Student: The target is the HTH-type transcriptional regulator YczG: MSDDRHPATEDLRLRKVLAALADPVRLTMVRALAALDESPCVELHHTAGLTISQPTFSHHQKVLREAGILRERVHGAQRIISLRTEDLDACFPGLLKAVLATPEDLV

The starting binder is a nanobody: EVQLVESGGGLVQPGRSLTLSCAASGSPDALSRAGWYRQAPGKQRELVAAISKWATFYADSVKGRFTISRDNAKNSIYLQMNSLRPEDTALYYCARFDTRFGVPDYWGQGTQVTVSS

Modelled complex:
């Protein structure tokens, strides 16, 4: 079910995307998702090696979702998250690629 | 059927380097999304590094020391491990992420890396 928790592609805004990416935890989540393609929410928290609480992780996920960077869907008992790579590239050509190509020591 | 074969493990002294290889057979793009996991005695299997068309990802414990790469012509991925430490001692597995949900669906048998004086 498509819901209002995800902005429509025409509603994506560069300022919101850049603000959502301006956090080390959210950048780690984005890099992990880009390498994995999609992931159950629980697996991403573990795989990314984040030492933050579950409520803090859920907050970061919400920020990314509301900016239009990630998509969330329910499959059975799991919430599956992925990057909206095609939508981001269509709206902001080359942006995601540049972010992902940045060396870890400059993040 | 996809088969993954790891090689390159061994016993090395701390501070030395090793390169692990994983060759896939059975499908021409079997390793388009793939990674290296490791399991130390008494610990859970953990992701070490992953690679896709878009990005590479590294566990914090190996950042700056390990590098994952892919050679599409050889249907292979590699893990260059520099500045090895005793805590890197583990059985290292190659895995592919081919299906929905971003979890491995094929694993190699593993190659042992032991870092000891």
């Amino acid at each position: 079910m498509s819901d209002d928790r995800h902005p429509a592609t025409e509603d994506l805004r560069l300022r919101k995307v850049l603000a959502a990416l301006a956090d080390p935890v959210r950048l780690t989540m984005v890099r992990a998702l880009a390498a994995l393609d999609e992931s159950p929410c629980v697996e991403l928290h573990h795989t990314a090696g984040l030492t933050i609480s579950q409520p803090t992780f859920s907050h970061h996920q919400k920020v990314l979702r509301e900016a239009g960077i990630l998509r969330e869907r329910v499959h059975g008992a799991q919430r599956i998250i992925s990057l909206r790579t095609e939508d981001l590239d269509a709206c902001f050509p080359g942006l995601l690629k540049a972010v992902l190509a940045t060396p870890e020591d400059l993040v | 059927e996809v088969q993954l074969v790891e090689s390159g493990g061994g016993l090395v002294q701390p501070g030395r380097s090793l390169t692990l290889s994983c060759a896939a057979s059975g499908s021409p793009d079997a390793l388009s999304r793939a990674g290296w996991y490791r399991q130390a005695p008494g610990k859970q299997r953990e992701l070490v590094a992953a690679i896709s068309k878009w990005a590479t990802f590294y566990a914090d414990s190996v950042k700056g020391r390990f590098t994952i790469s892919r050679d599409n012509a050889k249907n292979s991925i590699y893990l260059q491990m520099n500045s090895l430490r005793p805590e890197d001692t583990a059985l290292y597995y190659c895995a592919r992420f081919d299906t929905r949900f971003g979890v491995p669906d094929y694993w190699g048998q593993g190659t042992q890396v032991t870092v000891s004086s």

How does it sit on the target?

Tutor: In CDR2, Trp54 lies against target Thr85, Leu96, Lys97 and Leu100, while Ser52, Ala55 and Phe57 meet the target helix spanning Arg31 to Ala35. CDR1 and CDR3 grip the target loop at Asp37 and Glu38, and framework Lys63 pairs with target Glu104. Numbering is sequential along each chain, and residues are the binder's unless I say target. All structures and outcomes here are computed, with no experimental test behind them.

Student: Does the design with p.Arg33Glu and p.Arg100Gly gain or lose affinity?

Tutor: It is predicted to lose a great deal. Arg33 forms a salt bridge with target Asp37, which glutamate would likely repel, while Arg100 only grazes target Glu38. No reliable pose emerges, and the two effects cannot be separated.

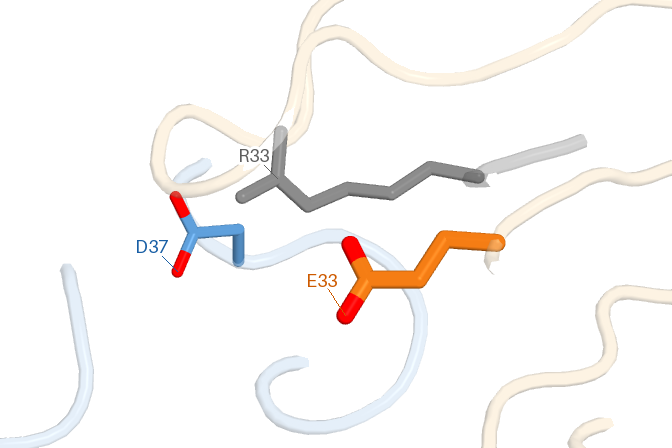
Replacement p.Arg33Glu beside target Asp37, with the old side chain gray, the new one orange and target residues blue. Each close-up shows one of several predicted models, with close polar atoms joined by dashes; the discussion ignores those that don't recur across predictions.

Student: In what direction, if any, would p.Ala55Phe move binding?

Tutor: Sharply downward, in the prediction. Ala55 fits against target Ala34 and Leu100, and the variant cannot be placed with confidence. A ring probably overfills a space suited to a methyl group.

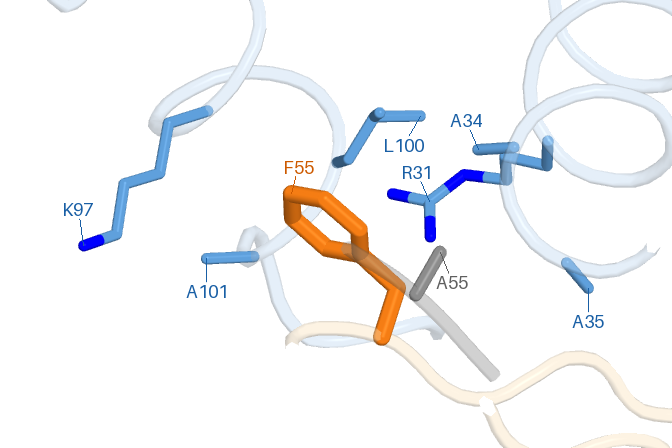
Replacement p.Ala55Phe near target Ala34, Lys97 and Leu100.

Student: Would p.Arg100Trp make the binder better?

Tutor: Probably not; it looks far worse in the model, with no dependable pose. Arg100's faint contact with target Glu38 does not explain so large a drop, though positive charge may help near that acidic loop.

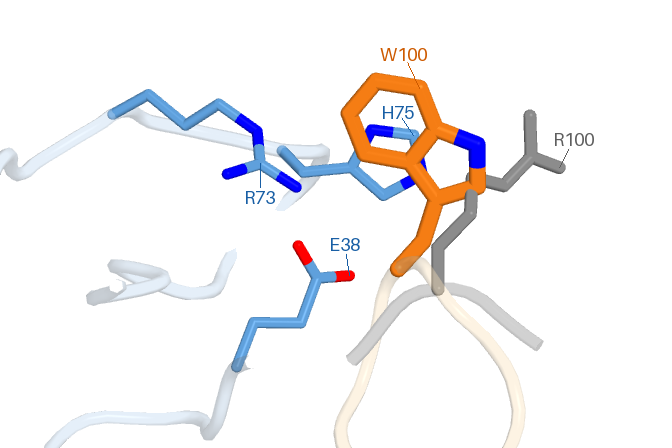
Replacement p.Arg100Trp with target Glu38, Arg73 and His75.

Student: Do p.Ile51Trp and p.Arg100Asn reduce binding?

Tutor: Yes, predicted binding falls. Ile51 only brushes target Ala35, as Arg100 does target Glu38, and the new placement is uncertain, so the contacts leave the cause open.

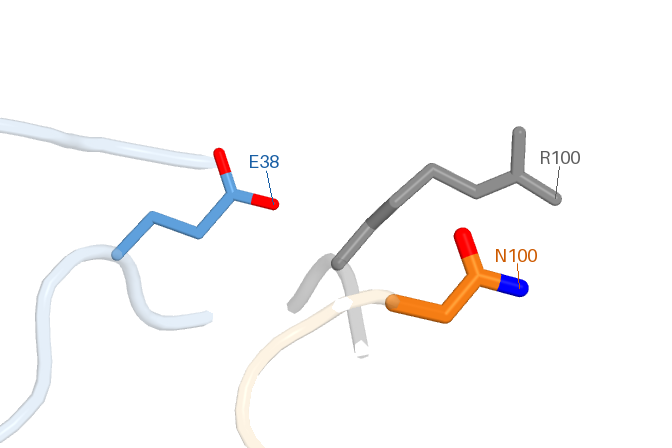
Replacement p.Arg100Asn near target Glu38, overlaid on the starting design's pose.

Student: Do p.Ser52Gly, p.Phe57Asp and p.Gly102Asp strengthen or weaken the complex?

Tutor: They greatly weaken the modelled complex, leaving its arrangement unclear. In the parent, the best design so far, Ser52 hydrogen-bonds to the backbone of target Ala34, Phe57 covers target Arg31, Ala32, Thr47 and Ala48, and Gly102 bonds backbone to backbone with target Glu38. Losing the hydroxyl, losing the ring or crowding that loop could each contribute.

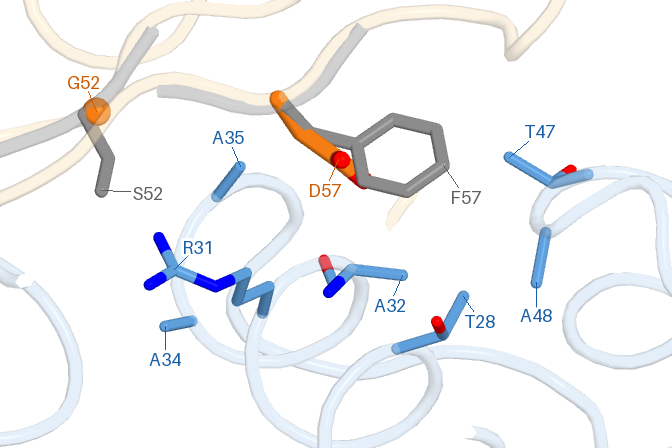
Replacements p.Phe57Asp and p.Ser52Gly on the parent's pose, near target Arg31, Ala34 and Ala48.

Student: Is affinity gained or lost with p.Ala50Asp and p.Phe101Ile?

Tutor: A large loss is expected, and no trustworthy pose remains. Ala50 borders target Ala35 and Leu36, nonpolar company that may not suit a charge. Phe101 rests on target His75 and Ile80, which isoleucine may cover less well. Either could be responsible.

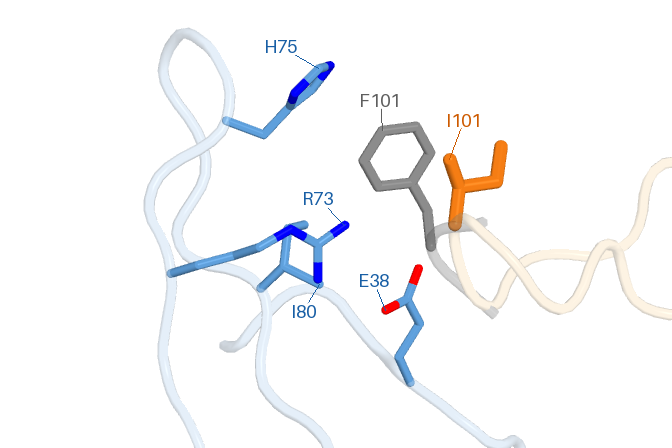
Replacement p.Phe101Ile on the parent's pose, with target Glu38, His75 and Ile80.

Student: Which way, if any, would p.Pro28Ile, p.Phe97Leu and p.Phe101Tyr move binding?

Tutor: Far downward, as computed. Pro28 has no stable target contact, Phe97 leans on target Leu36, and tyrosine adds a hydroxyl to the ring beside target His75 and Ile80. Without a reliable new pose, none can be singled out.

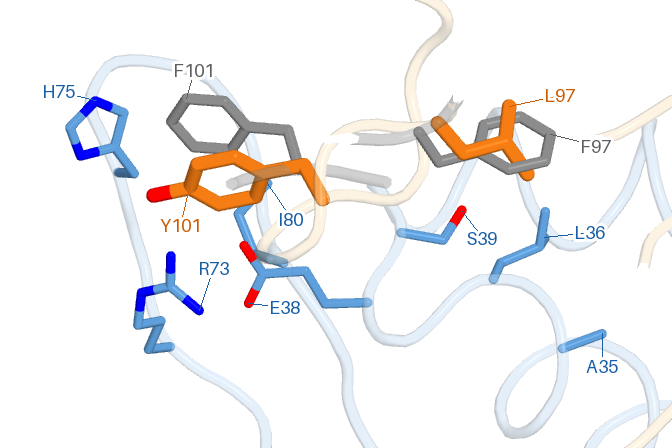
Replacements p.Phe101Tyr and p.Phe97Leu on the parent's pose, with target Leu36, His75 and Ile80.

Student: Would p.Lys53Asp with p.Val103Arg improve the binder?

Tutor: Probably, yes, by prediction, and this design becomes the parent. Val103 hardly reaches target Pro40, whereas Arg103 forms a salt bridge with target Glu43. Elsewhere, Tyr58 now meets target Glu104, and Phe101 meets target Pro40. Neither residue at 53 makes a lasting contact, so the bridge is a plausible cause, though not an isolated one.

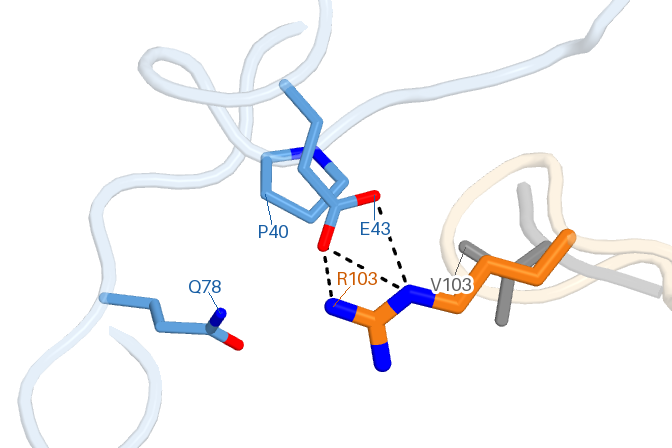
Replacement p.Val103Arg with target Pro40, Glu43 and Gln78.

Student: Do p.Trp54Arg, p.Phe101Tyr and p.Arg103Ser lower binding?

Tutor: Yes, a steep fall is predicted, with no settled pose. Arginine puts a charge where Trp54 covers target Leu96 and Leu100, serine cannot keep the salt bridge to target Glu43, and the ring at 101 again gains a hydroxyl. All three may contribute.

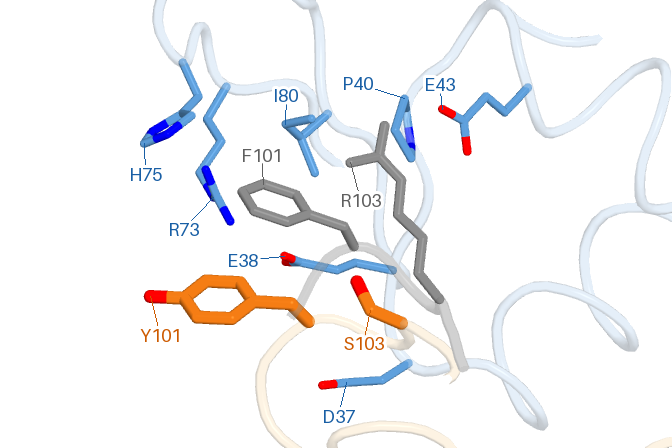
Replacements p.Phe101Tyr and p.Arg103Ser on the parent's pose, with target Glu43, His75 and Ile80.

Student: Does p.Phe97Ile strengthen or weaken the complex?

Tutor: It strengthens the predicted complex and is carried forward. Both side chains touch target Leu36, and Arg33 now also rests against target Ala35. The smaller, branched residue may let the surfaces settle closer.

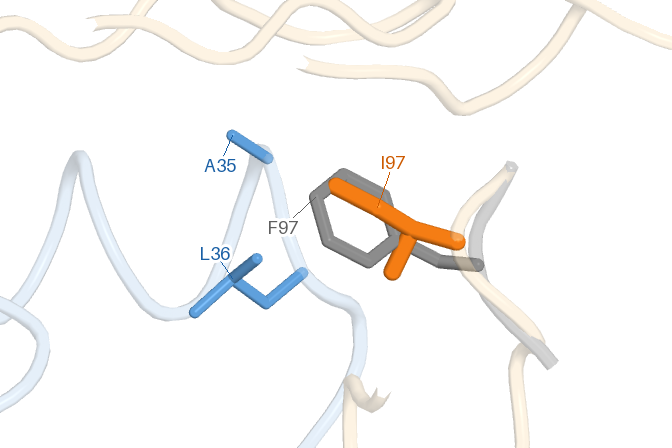
Replacement p.Phe97Ile beside target Ala35 and Leu36.

Student: Does the p.Asp98Ser design gain or lose affinity?

Tutor: It gains predicted affinity and becomes the parent. Either residue only skims target Leu36, and Trp54 loses its contact with target Lys97, so the contacts do not explain the gain. Shedding a negative charge might help against an acidic site.

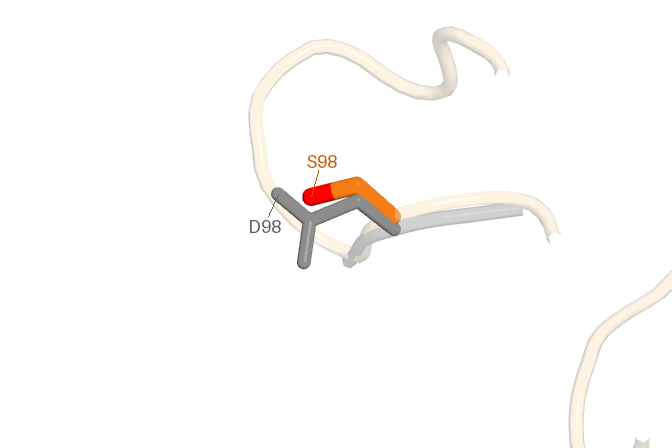
Replacement p.Asp98Ser, with no target residue close enough to draw.

Student: Where, if anywhere, would p.Arg33Ser take binding?

Tutor: Downward, by prediction. Serine keeps the hydrogen bond to the backbone of target Ala35 but gives up arginine's packing along target Ala35, Leu36 and Asp37. Lys63 also loses a hydrogen bond to target Thr28, although Trp54 regains target Lys97. Arginine's length and charge seem to matter.

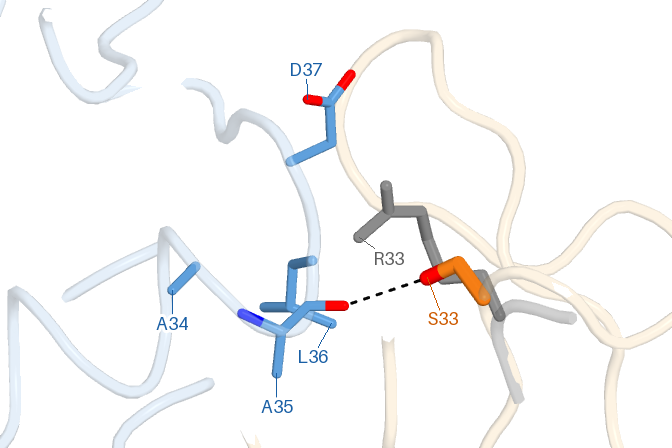
Replacement p.Arg33Ser with target Ala34, Ala35, Leu36 and Asp37.

Student: Would p.Arg33Tyr and p.Ser52Phe make a better binder?

Tutor: Probably not; the modelled design looks much worse, and the pose changes. Arg33 and Ser52 both hold target Ala35, whereas Tyr33 bonds to the backbone of target Ala101 and Phe52 lies against target Arg31. The original arrangement may lack room for one or both rings.

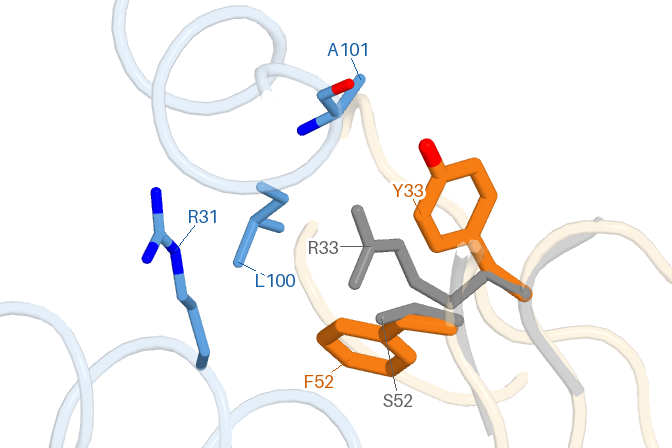
Replacements p.Arg33Tyr and p.Ser52Phe near target Arg31, Leu100 and Ala101, with the parent overlaid on the new pose.

Student: Does p.Gly102Lys reduce binding?

Tutor: Yes, modelled binding drops heavily, and the placement becomes unreliable. Gly102's backbone hydrogen bond with target Glu38 probably needs a close approach or a backbone shape that a side chain hinders, even a positive one beside this acidic loop.

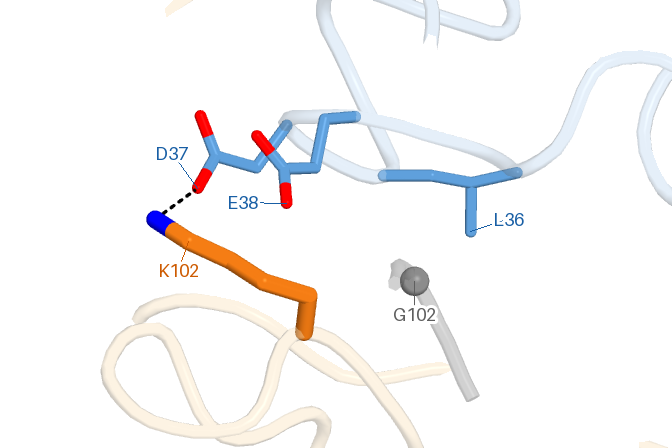
Replacement p.Gly102Lys with target Leu36, Asp37 and Glu38.

Student: Is the complex stronger or weaker with p.Arg103Ser?

Tutor: It is predicted to be weaker. The salt bridge to target Glu43 disappears, and serine finds no steady partner. This lone replacement suggests that reaching the glutamate is useful.

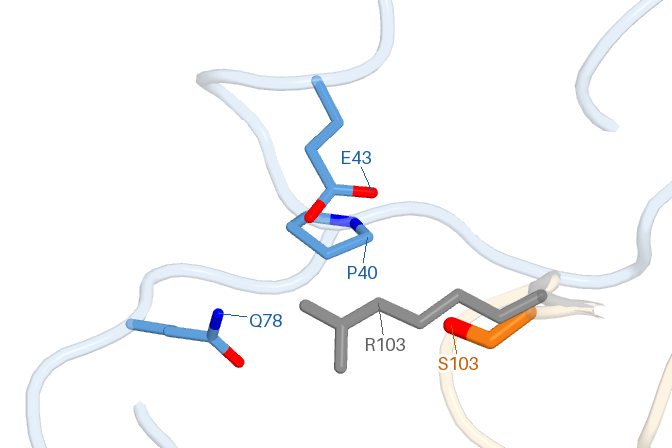
Replacement p.Arg103Ser with target Pro40, Glu43 and Gln78.

Student: Does the p.Phe57Tyr design gain or lose affinity relative to the parent?

Tutor: It is expected to lose affinity. Both rings touch target Arg31 and Ala32, but tyrosine trades the contact with target Ala48 for a hydrogen bond to the backbone of target Thr47. That bond apparently does not repay the lost nonpolar fit.

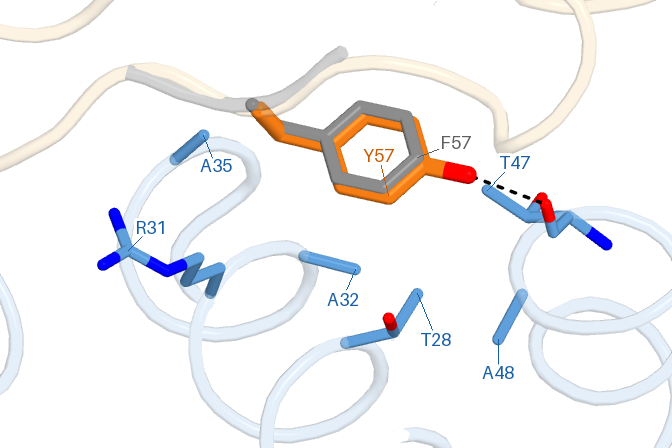
Replacement p.Phe57Tyr with target Arg31, Ala32, Thr47 and Ala48.

Student: In what direction, if any, would p.Asp53Ser, p.Thr99Gly and p.Arg103His move binding?

Tutor: Upward, in the prediction, and all three are kept. His103 lies against target Glu43 and hydrogen-bonds to it in place of the salt bridge, while Trp54 recovers target Lys97. Position 53 still lacks a steady contact, and 99 still only grazes target Asp37 and Glu38. The credit cannot be divided, but a salt bridge at 103 appears dispensable.

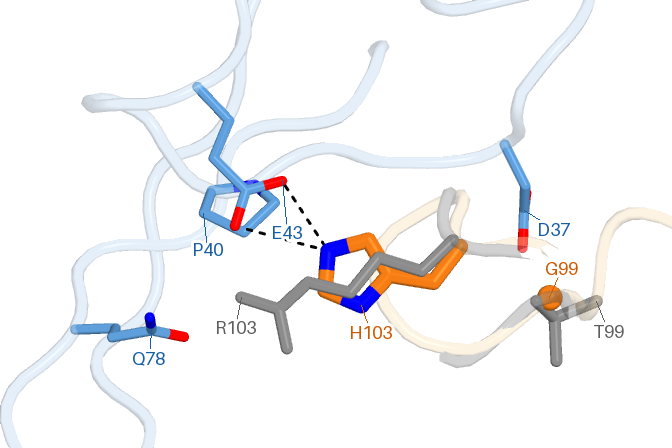
Replacements p.Arg103His and p.Thr99Gly with target Asp37, Pro40 and Glu43.

Student: Which design ranks best overall?

Tutor: The one carrying p.Lys53Ser, p.Phe97Ile, p.Asp98Ser, p.Thr99Gly and p.Val103His, predicted to be far better than the start: EVQLVESGGGLVQPGRSLTLSCAASGSPDALSRAGWYRQAPGKQRELVAAISSWATFYADSVKGRFTISRDNAKNSIYLQMNSLRPEDTALYYCARISGRFGHPDYWGQGTQVTVSS

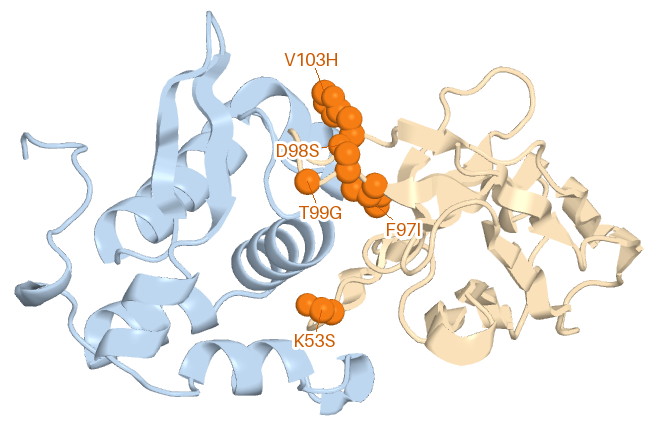
The final complex, with the target pale blue, the binder pale orange and side chains that differ from the start as orange spheres.

Student: What does this target want from a binder?

Tutor: Against its helices, the predictions favor aromatic Trp54 and Phe57, small Ser52 and Ala55, and Ile97 on target Leu36. Along its acidic loop they favor long, positive Arg33, retained Arg100, and Phe101 and Gly102 bonding through their backbones to target Glu38. Position 103 does best with a polar side chain that reaches target Glu43. The predictions disfavor bulk at 55, a side chain at 102, a hydroxyl on the ring at 57, and a short or acidic residue at 33.